# Tuning a nanobody against a bacterial DUF1508 protein

The target is a bacterial DUF1508 domain-containing protein.

Target sequence: MAKFVISRSTNAQYYFTFHGDNGERMLLSEMYVTKQSAINGAGAAKAASPYDKNYSRLTASNNQPYFLLKAENGQVLGVSETYSSTYARDTAIDTMKRTAPSASIVDNT

Starting nanobody, numbered sequentially along the chain: QVQLQESGGGLVQAGGSLRLSCAAAGRTSSIYAMGWFRQAPGKEREFVGTMNFIYDSTYYADSVKGRFIISRDNAKNTVYLQMNSLKPEDTAVYYCAADDLRNLTYGTYSYWGQGTQVTVSS

Folding the sequences together gives this model.
Amino acid sequence: MAKFVISRSTNAQYYFTFHGDNGERMLLSEMYVTKQSAINGAGAAKAASPYDKNYSRLTASNNQPYFLLKAENGQVLGVSETYSSTYARDTAIDTMKRTAPSASIVDNT
Amino acid sequence: QVQLQESGGGLVQAGGSLRLSCAAAGRTSSIYAMGWFRQAPGKEREFVGTMNFIYDSTYYADSVKGRFIISRDNAKNTVYLQMNSLKPEDTAVYYCAADDLRNLTYGTYSYWGQGTQVTVSS
């Protein structure tokens, strides 16, 4: 089941990750000072996730593809892993667009 | 795959300043965060601060907040630690560490430098 997971870092800050149906982490947020901010960030990512315009398709300096999910105001909500090909990256974006809009937010703190 | 090289350590008097550098080389394309740790003799390694390149955010341990500043030179894959108002308690080997996008988690730095000694005399 696809889900947004709220976690606490070793430095006592909070963040969220998005997990696909196979449990693989697909998106990593920034760190937030409060749990509520991380929950709000996950909600923003969920709301942004259906729309292709909110995904920035990027290549790291060694040609490894990745993506960002952005809010409509341009704020980066999350960063993906790097992928072996643009096809794999774009497939992951399609998976997010399909599964993230209805995913639950789970408190794992 | 990624080599981190610290420089800029040395001896400095209390109240003084010192700037450490950490240059990343190799397969740096997926490095999204770099940070600083330190270890004094007989003590556990301690988090100092980190910079996240995706979110342009910094985070510091309470013991150094307001005195230490992390900055980056994007053109050189180099991160700096500006250490101001140094105290004898800041004496330690300072390590640079980096994390990459393959892990998608915080707190598990994948790459480490060899360390640079900072000694603050009273």
């Amino acid at each position: 089941m696809a889900k947004f997971v709220i976690s606490r870092s070793t430095n006592a800050q909070y963040y969220f990750t998005f997990h696909g149906d196979n449990g693989e982490r697909m998106l990593l947020s920034e760190m937030y000072v409060t749990k509520q901010s991380a929950i709000n960030g996950a909600g923003a990512a969920k709301a942004a996730s259906p729309y292709d315009k909110n995904y920035s398709r990027l290549t790291a300096s060694n040609n490894q593809p990745y993506f960002l999910l952005k809010a409509e105001n341009g704020q980066v909500l999350g960063v993906s892993e790097t992928y072996s090909s643009t096809y794999a990256r774009d497939t992951a974006i399609d998976t997010m667009k399909r599964t993230a809009p209805s995913a639950s937010i789970v408190d794992n703190t | 795959q990624v080599q981190l090289q610290e420089s800029g350590g040395g001896l400095v008097q209390a109240g003084g300043s010192l700037r450490l550098s950490c240059a990343a080389a190799g397969r740096t394309s997926s490095i999204y965060a770099m940070g600083w740790f330190r270890q004094a003799p007989g003590k556990e390694r301690e988090f100092v601060g980190t910079m996240n390149f995706i979110y342009d955010s910094t985070y510091y341990a309470d013991s150094v907040k307001g005195r230490f500043i992390i900055s980056r030179d994007n053109a050189k894959n180099t991160v700096y630690l500006q250490m101001n108002s140094l105290k004898p308690e800041d004496t330690a080997v300072y390590y640079c560490a980096a994390d990459d996008l393959r892990n998608l988690t915080y707190g598990t730095y994948s790459y480490w430098g060899q360390g640079t000694q900072v000694t603050v005399s009273s």

All structures and binding effects described here are predicted by computation, and none is measured.

## Side chains in CDR2 and CDR3

The first design carries I54→M in the binder's CDR2, where isoleucine rests against target V79. The modelled interaction gets much weaker than in the starting nanobody, which remains the reference for comparison. No reliable pose emerges, and the site may prefer a compact, branched side chain.

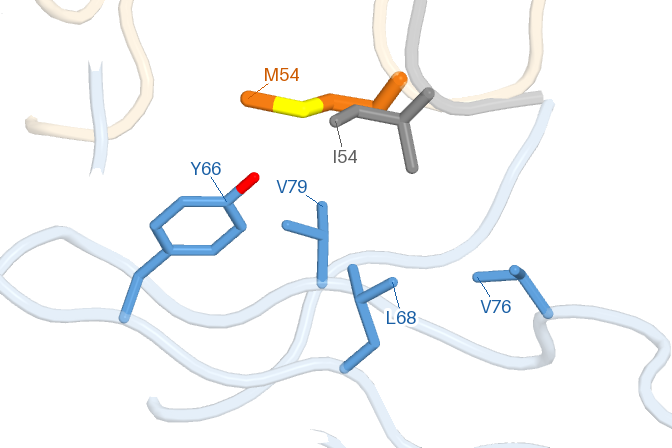
I54→M, with the old side chain in gray, the new one in orange, and target Y66, L68, V76 and V79 in blue. Only one of the repeated predictions is pictured each time, with dashes for its possible hydrogen bonds; the text counts only contacts that most of the models share.

Y106→E replaces a CDR3 tyrosine that lies against target Y15 and L28 through M31 and hydrogen-bonds to the target's S29 backbone. Computed binding goes down. The pose becomes uncertain, plausibly because a carboxylate cannot cover this partly nonpolar patch as a ring does.

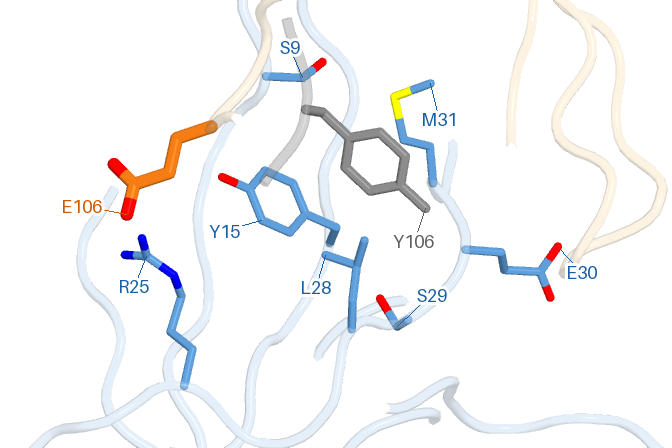
Y106→E laid onto the reference pose, near target Y15, L28 and M31.

R27→F/Y106→F removes only the hydroxyl of that tyrosine and replaces a CDR1 arginine with no lasting target contact. Computed binding is about unchanged, and the reference stays. F106 meets target Y15, R25 and L28, while CDR1 gains hydrogen bonds elsewhere that may offset contacts lost in CDR3.

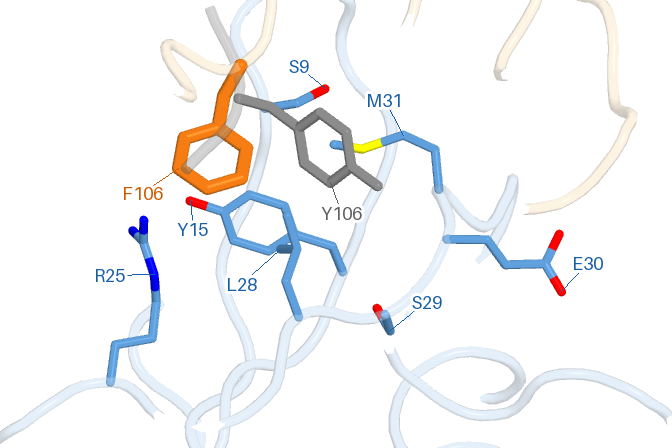
Y106→F beside target Y15, R25 and L28.

G107→D adds a side chain to a CDR3 glycine that grazes target T10. The design outperforms the reference by a wide margin in silico and replaces it. D107 only brushes target R8, S9, T10 and Y15, but binder Y59 gains packing and a hydrogen bond with target M31. The benefit may therefore be indirect, through the way the loops settle.

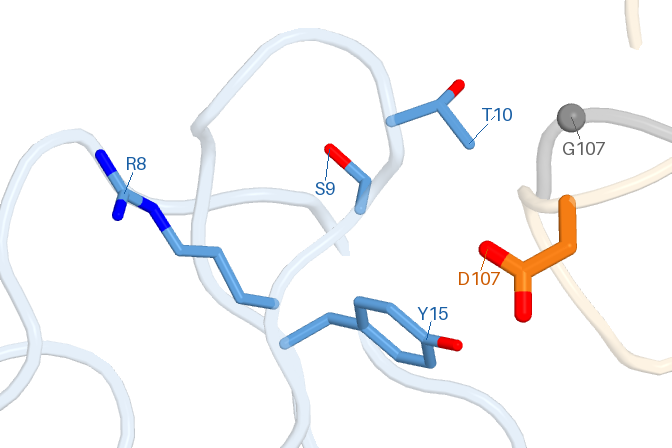
G107→D beside target R8, S9, T10 and Y15.

Y59→N shortens the CDR2 tyrosine that now contacts target Q13 and M31 and bonds to the M31 backbone. The calculation disfavors it. Asparagine hardly reaches either residue, which suggests that the length of the tyrosine matters.

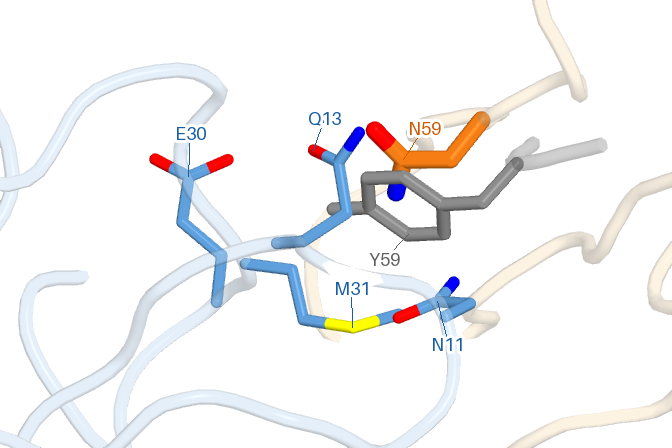
Y59→N near target Q13 and M31.

## CDR1 and the CDR3 loop

S29→G/D107→Q changes the binder's S29, which sits against target S61, and the aspartate lying loosely by target R8. The modelled interaction gets stronger, and this design becomes the reference. The G29 backbone hydrogen-bonds to target S61, Q107 bonds to the target's R8 backbone, and binder Y106 gains contacts with target S9 and T10. Glutamine's longer reach and donor amide may help, although the effects of the two mutations cannot be separated.

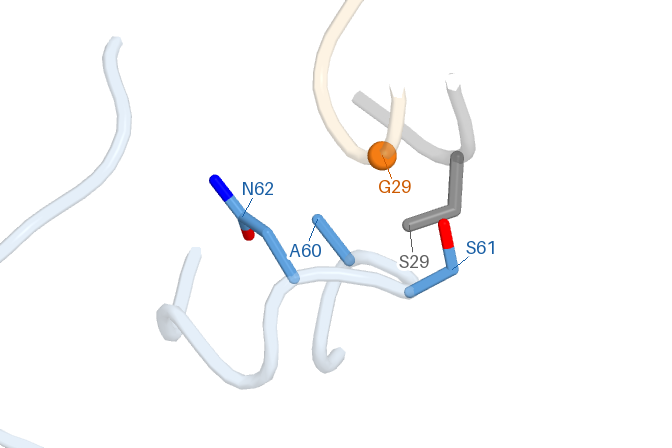
Binder S29→G beside target A60, S61 and N62.

L101→I alters a CDR3 leucine that touches target Y66, V79, E81 and T82 and shares a backbone hydrogen bond with T82. Computed binding falls sharply. Isoleucine loses that bond and the contact with target Y66, while binder L104 loses some packing. Branching nearer the backbone probably disturbs the fit of the loop.

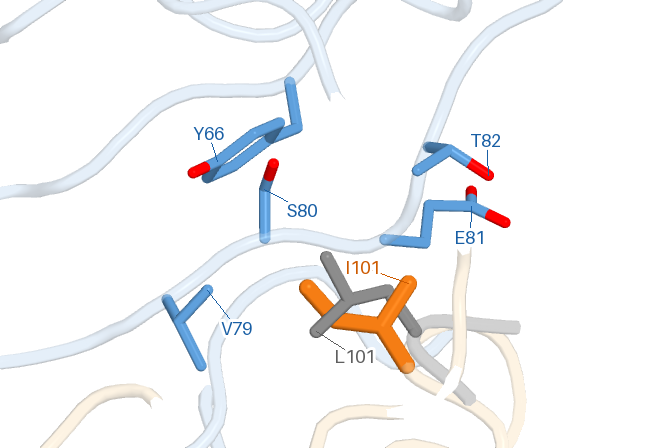
L101→I among target Y66, V79, E81 and T82.

Y55→F/T105→N changes two hydroxyl-bearing residues. Y55 bonds to the backbone of target L28 and V79 and lies against target S29, E30, V76, G78 and V79, while T105 bonds to target Y15. The calculation shows no clear preference, so neither mutation is kept. F55 preserves the packing, but both positions lose their hydrogen bonds. The contacts do not explain why this costs so little.

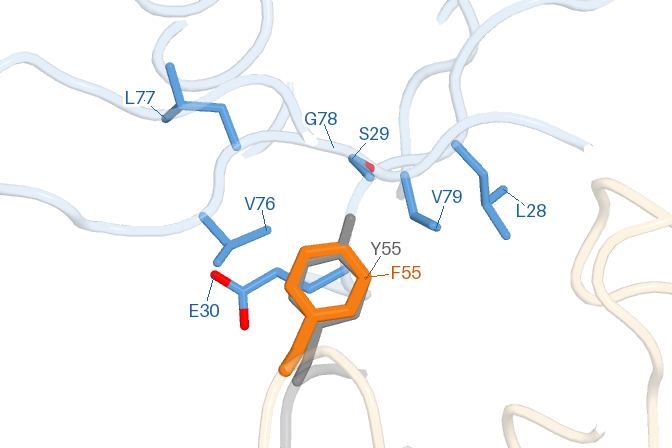
Y55→F among target L28, S29, E30, V76 and V79.

Y106→N puts a small amide in place of the tyrosine that now spans target S9, T10, Y15 and L28 through M31. The design underperforms badly in silico. N106 retains only target Y15 and L28, and binder Y59 loses target M31, so the ring probably supports neighboring contacts as well as its own.

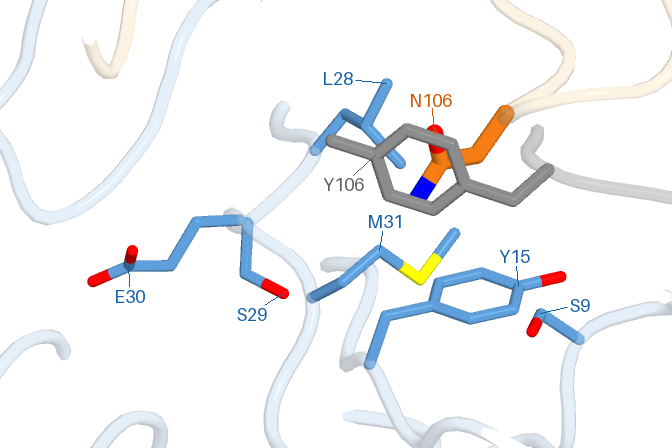
Y106→N near target Y15, L28 and M31.

## Around target V79 and L28

I54→R introduces a long, charged side chain where isoleucine meets target V79. It is strongly disfavored by the calculation. As with methionine, no dependable pose is found, again suggesting a need for a compact hydrophobic shape.

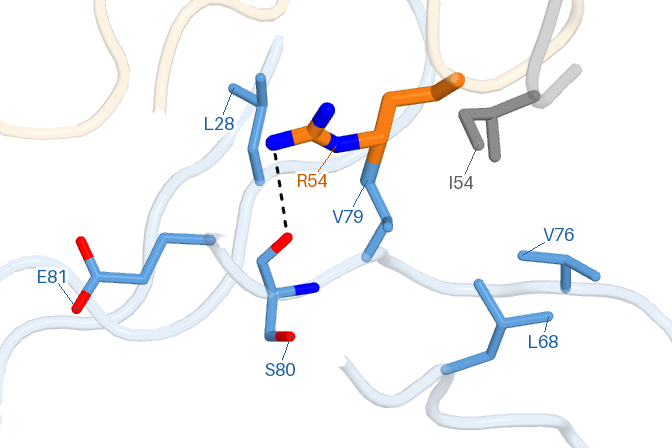
I54→R near target L68, V76 and V79.

T50→L/L104→F enlarges both T50, which skims target M31, and L104, which nestles among target R25 through L28, S80 and E81. The modelled interaction gets weaker. Both new residues keep the same partners, and the hydrogen bond to target Y15 passes from binder T105 to Q107. Crowding is possible, but the contacts reveal no clear cause.

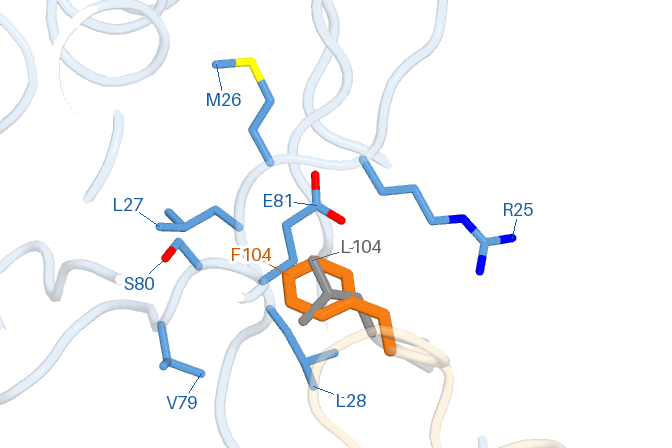
L104→F among target R25 through L28, S80 and E81.

Y32→R/Q107→D replaces a CDR1 tyrosine resting on target L28 and the glutamine bonded to the target's R8 backbone. Computed binding holds roughly level, and the reference is retained. R32 still touches target L28 and D107 bonds to target Y15, but binder Y106 loses target S9 and T10. Gains and losses may cancel.

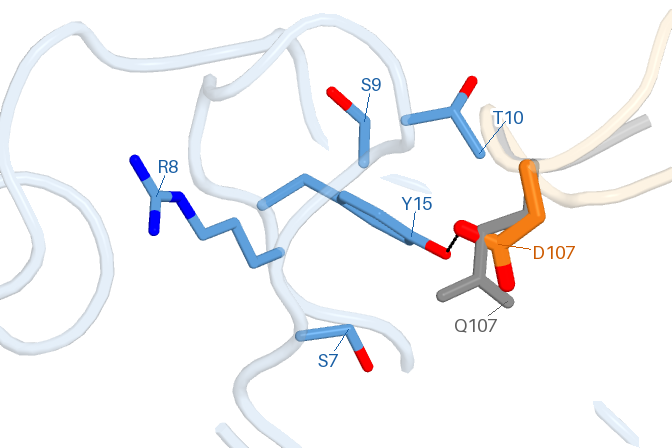
Q107→D beside target R8, S9, T10 and Y15.

I54→P/Y55→T changes adjacent CDR2 residues that both contact target V79, with Y55 also bonding to the target backbone. Computed binding drops steeply. The binder cannot be placed with confidence, perhaps because proline constrains the loop, because threonine cannot fill the space of a ring, or both.

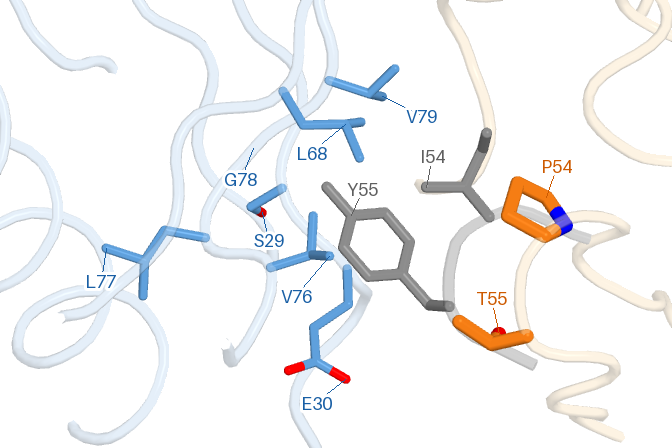
I54→P/Y55→T laid onto the reference pose, near target S29, E30, V76 and V79.

L104→F/T105→S alters the leucine lying against target R25 through L28 and the threonine bonded to target Y15. The modelled interaction becomes far weaker. F104 gains a backbone hydrogen bond to target R25 but loses M26, and S105 lacks the bond to target Y15. Binder Y32 and Y59 also lose contacts. Both designs containing F104 underperform, which casts suspicion on its bulk, though it is never tested alone.

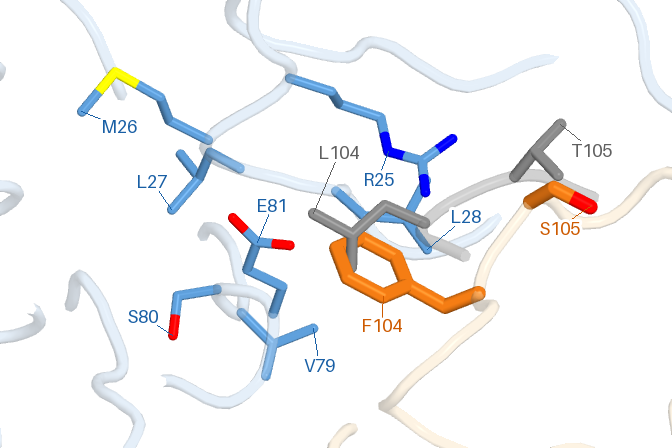
L104→F/T105→S near target R25 through L28, S80 and E81.

## CDR3 and the surrounding contacts

N103→H/Y106→K replaces an asparagine that just reaches target R25 and the tyrosine covering target Y15, L28 and M31. The calculation heavily disfavors the pair. H103 makes no lasting contact, and K106 only grazes target Y15 and R25. Loss of the ring is a likely cause, and a positive charge near target R25 may add to it.

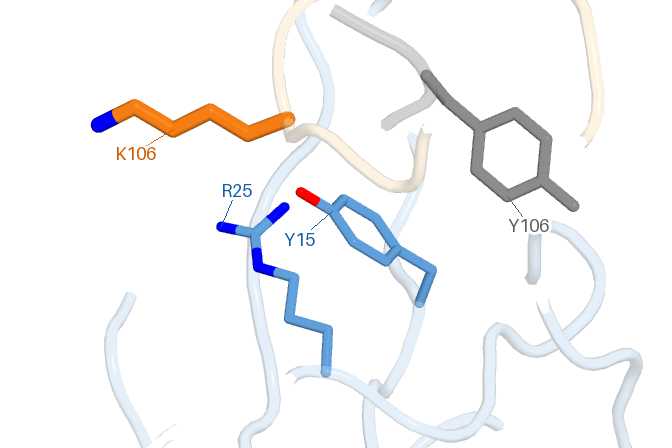
Y106→K near target Y15 and R25, with the old binder laid onto the new pose.

Y32→R/S110→D changes the tyrosine on target L28 and a CDR3 serine with no persistent target contact. Computed binding goes up, making this design the reference. R32 keeps the contact with target L28, and D110 finds no steady partner on the target. No new contact accounts for the gain, which might reflect charge or loop shape.

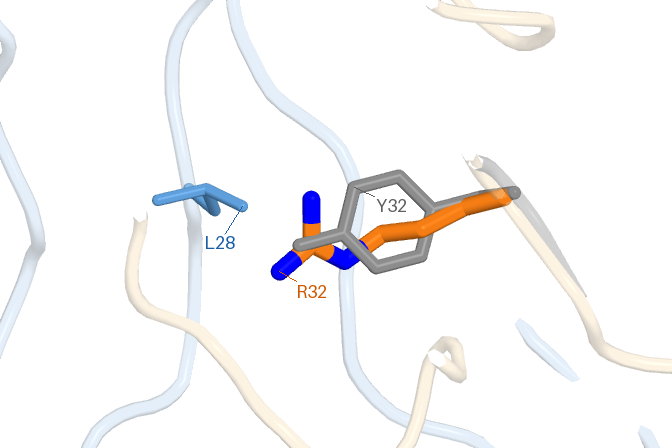
Y32→R beside target L28.

Y55→F/Q107→D removes the hydroxyl bonded to target L28 and V79, along with the glutamine that bonds to target R8 and leans on target Y15. The design underperforms in silico. F55 packs without hydrogen bonds, D107 makes only glancing contacts, and binder Y106 again loses target S9 and T10. Neither new side chain can donate a hydrogen bond to the target backbone, which may explain the decline.

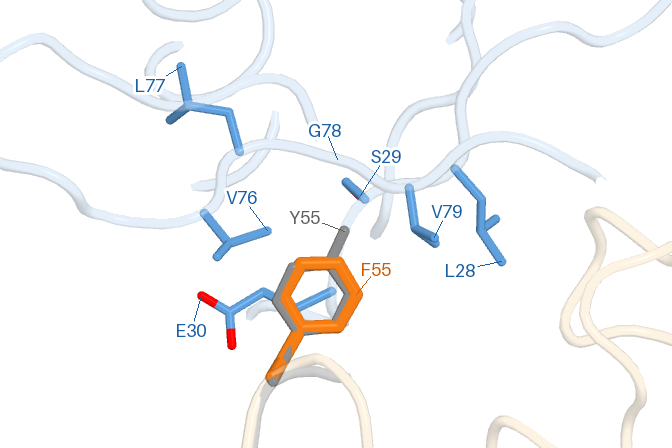
Y55→F near target L28, E30, G78 and V79.

G29→S/Y55→F removes the same hydroxyl and restores serine where the glycine backbone bonds to target S61. The modelled interaction weakens. The serine still bonds to target S61, but the backbone-to-backbone link is gone, as are the bonds from position 55 and from binder S30 to target N62. Glycine may seat CDR1 better, though either mutation could contribute.

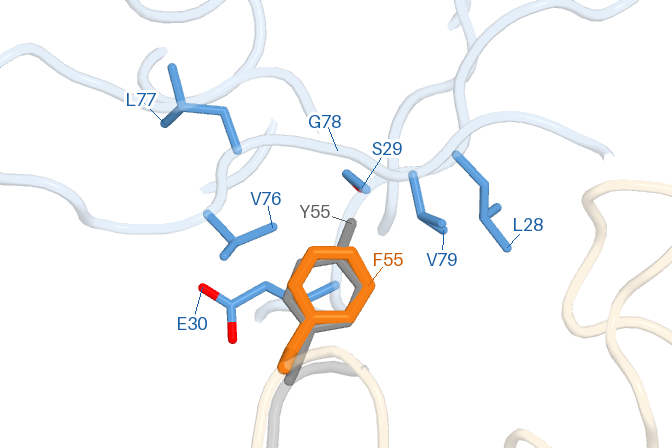
Y55→F beside target L28 through E30 and V76 through V79.

Y106→M/T108→D replaces the tyrosine that reaches from target S9 to M31 and a threonine without a steady target partner. Computed binding goes far down. M106 keeps target Y15, L28 and M31 but loses the tyrosine's hydrogen bonds, while D108 makes no lasting contact. Hydrophobicity alone seems insufficient at 106, although D108 may share responsibility.

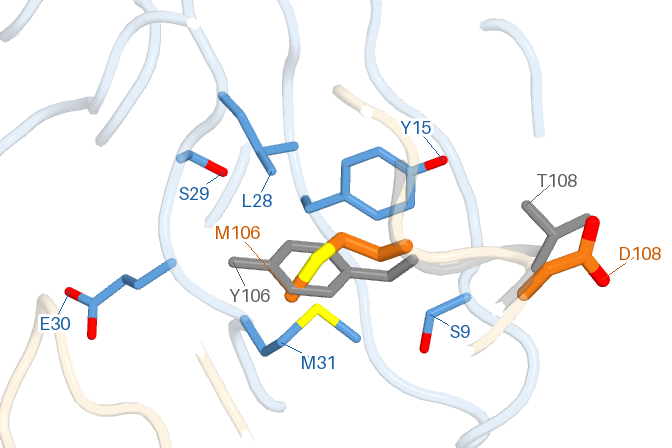
Y106→M/T108→D near target Y15, L28 and M31.

## The whole interface

The best design carries S29→G/Y32→R/G107→Q/S110→D. It far outperforms the starting nanobody in silico, and its interface is predicted with confidence.

Final sequence: QVQLQESGGGLVQAGGSLRLSCAAAGRTGSIRAMGWFRQAPGKEREFVGTMNFIYDSTYYADSVKGRFIISRDNAKNTVYLQMNSLKPEDTAVYYCAADDLRNLTYQTYDYWGQGTQVTVSS

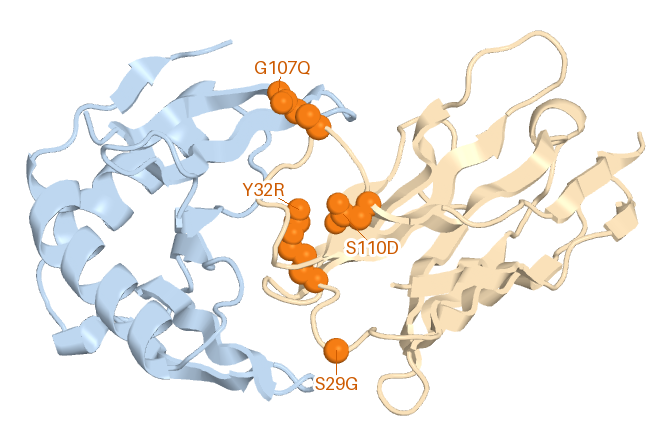
The final complex, with the target in pale blue, the binder in pale orange and the side chains that differ from the start as orange spheres.

The predictions favor a binder whose interface rests on CDR2 and CDR3. They prefer isoleucine at 54 against target V79, leucine at 101 against target Y66 and T82, and probably leucine at 104 along target R25 through L28. They also favor tyrosine at 59 to reach target M31 and an aromatic ring at 106 over target Y15 and L28. Tyrosine is the safer choice at 55, where it bonds to the target backbone, since designs with phenylalanine there at best match the reference.

Around this core, the calculation favors a polar side chain over glycine at 107. It further favors Q107 together with G29, and R32 together with D110, each established only as a pair. It disfavors long, flexible residues at 54, branching near the backbone at 101, a short side chain at 59, and designs that enlarge 104 or remove the ring at 106.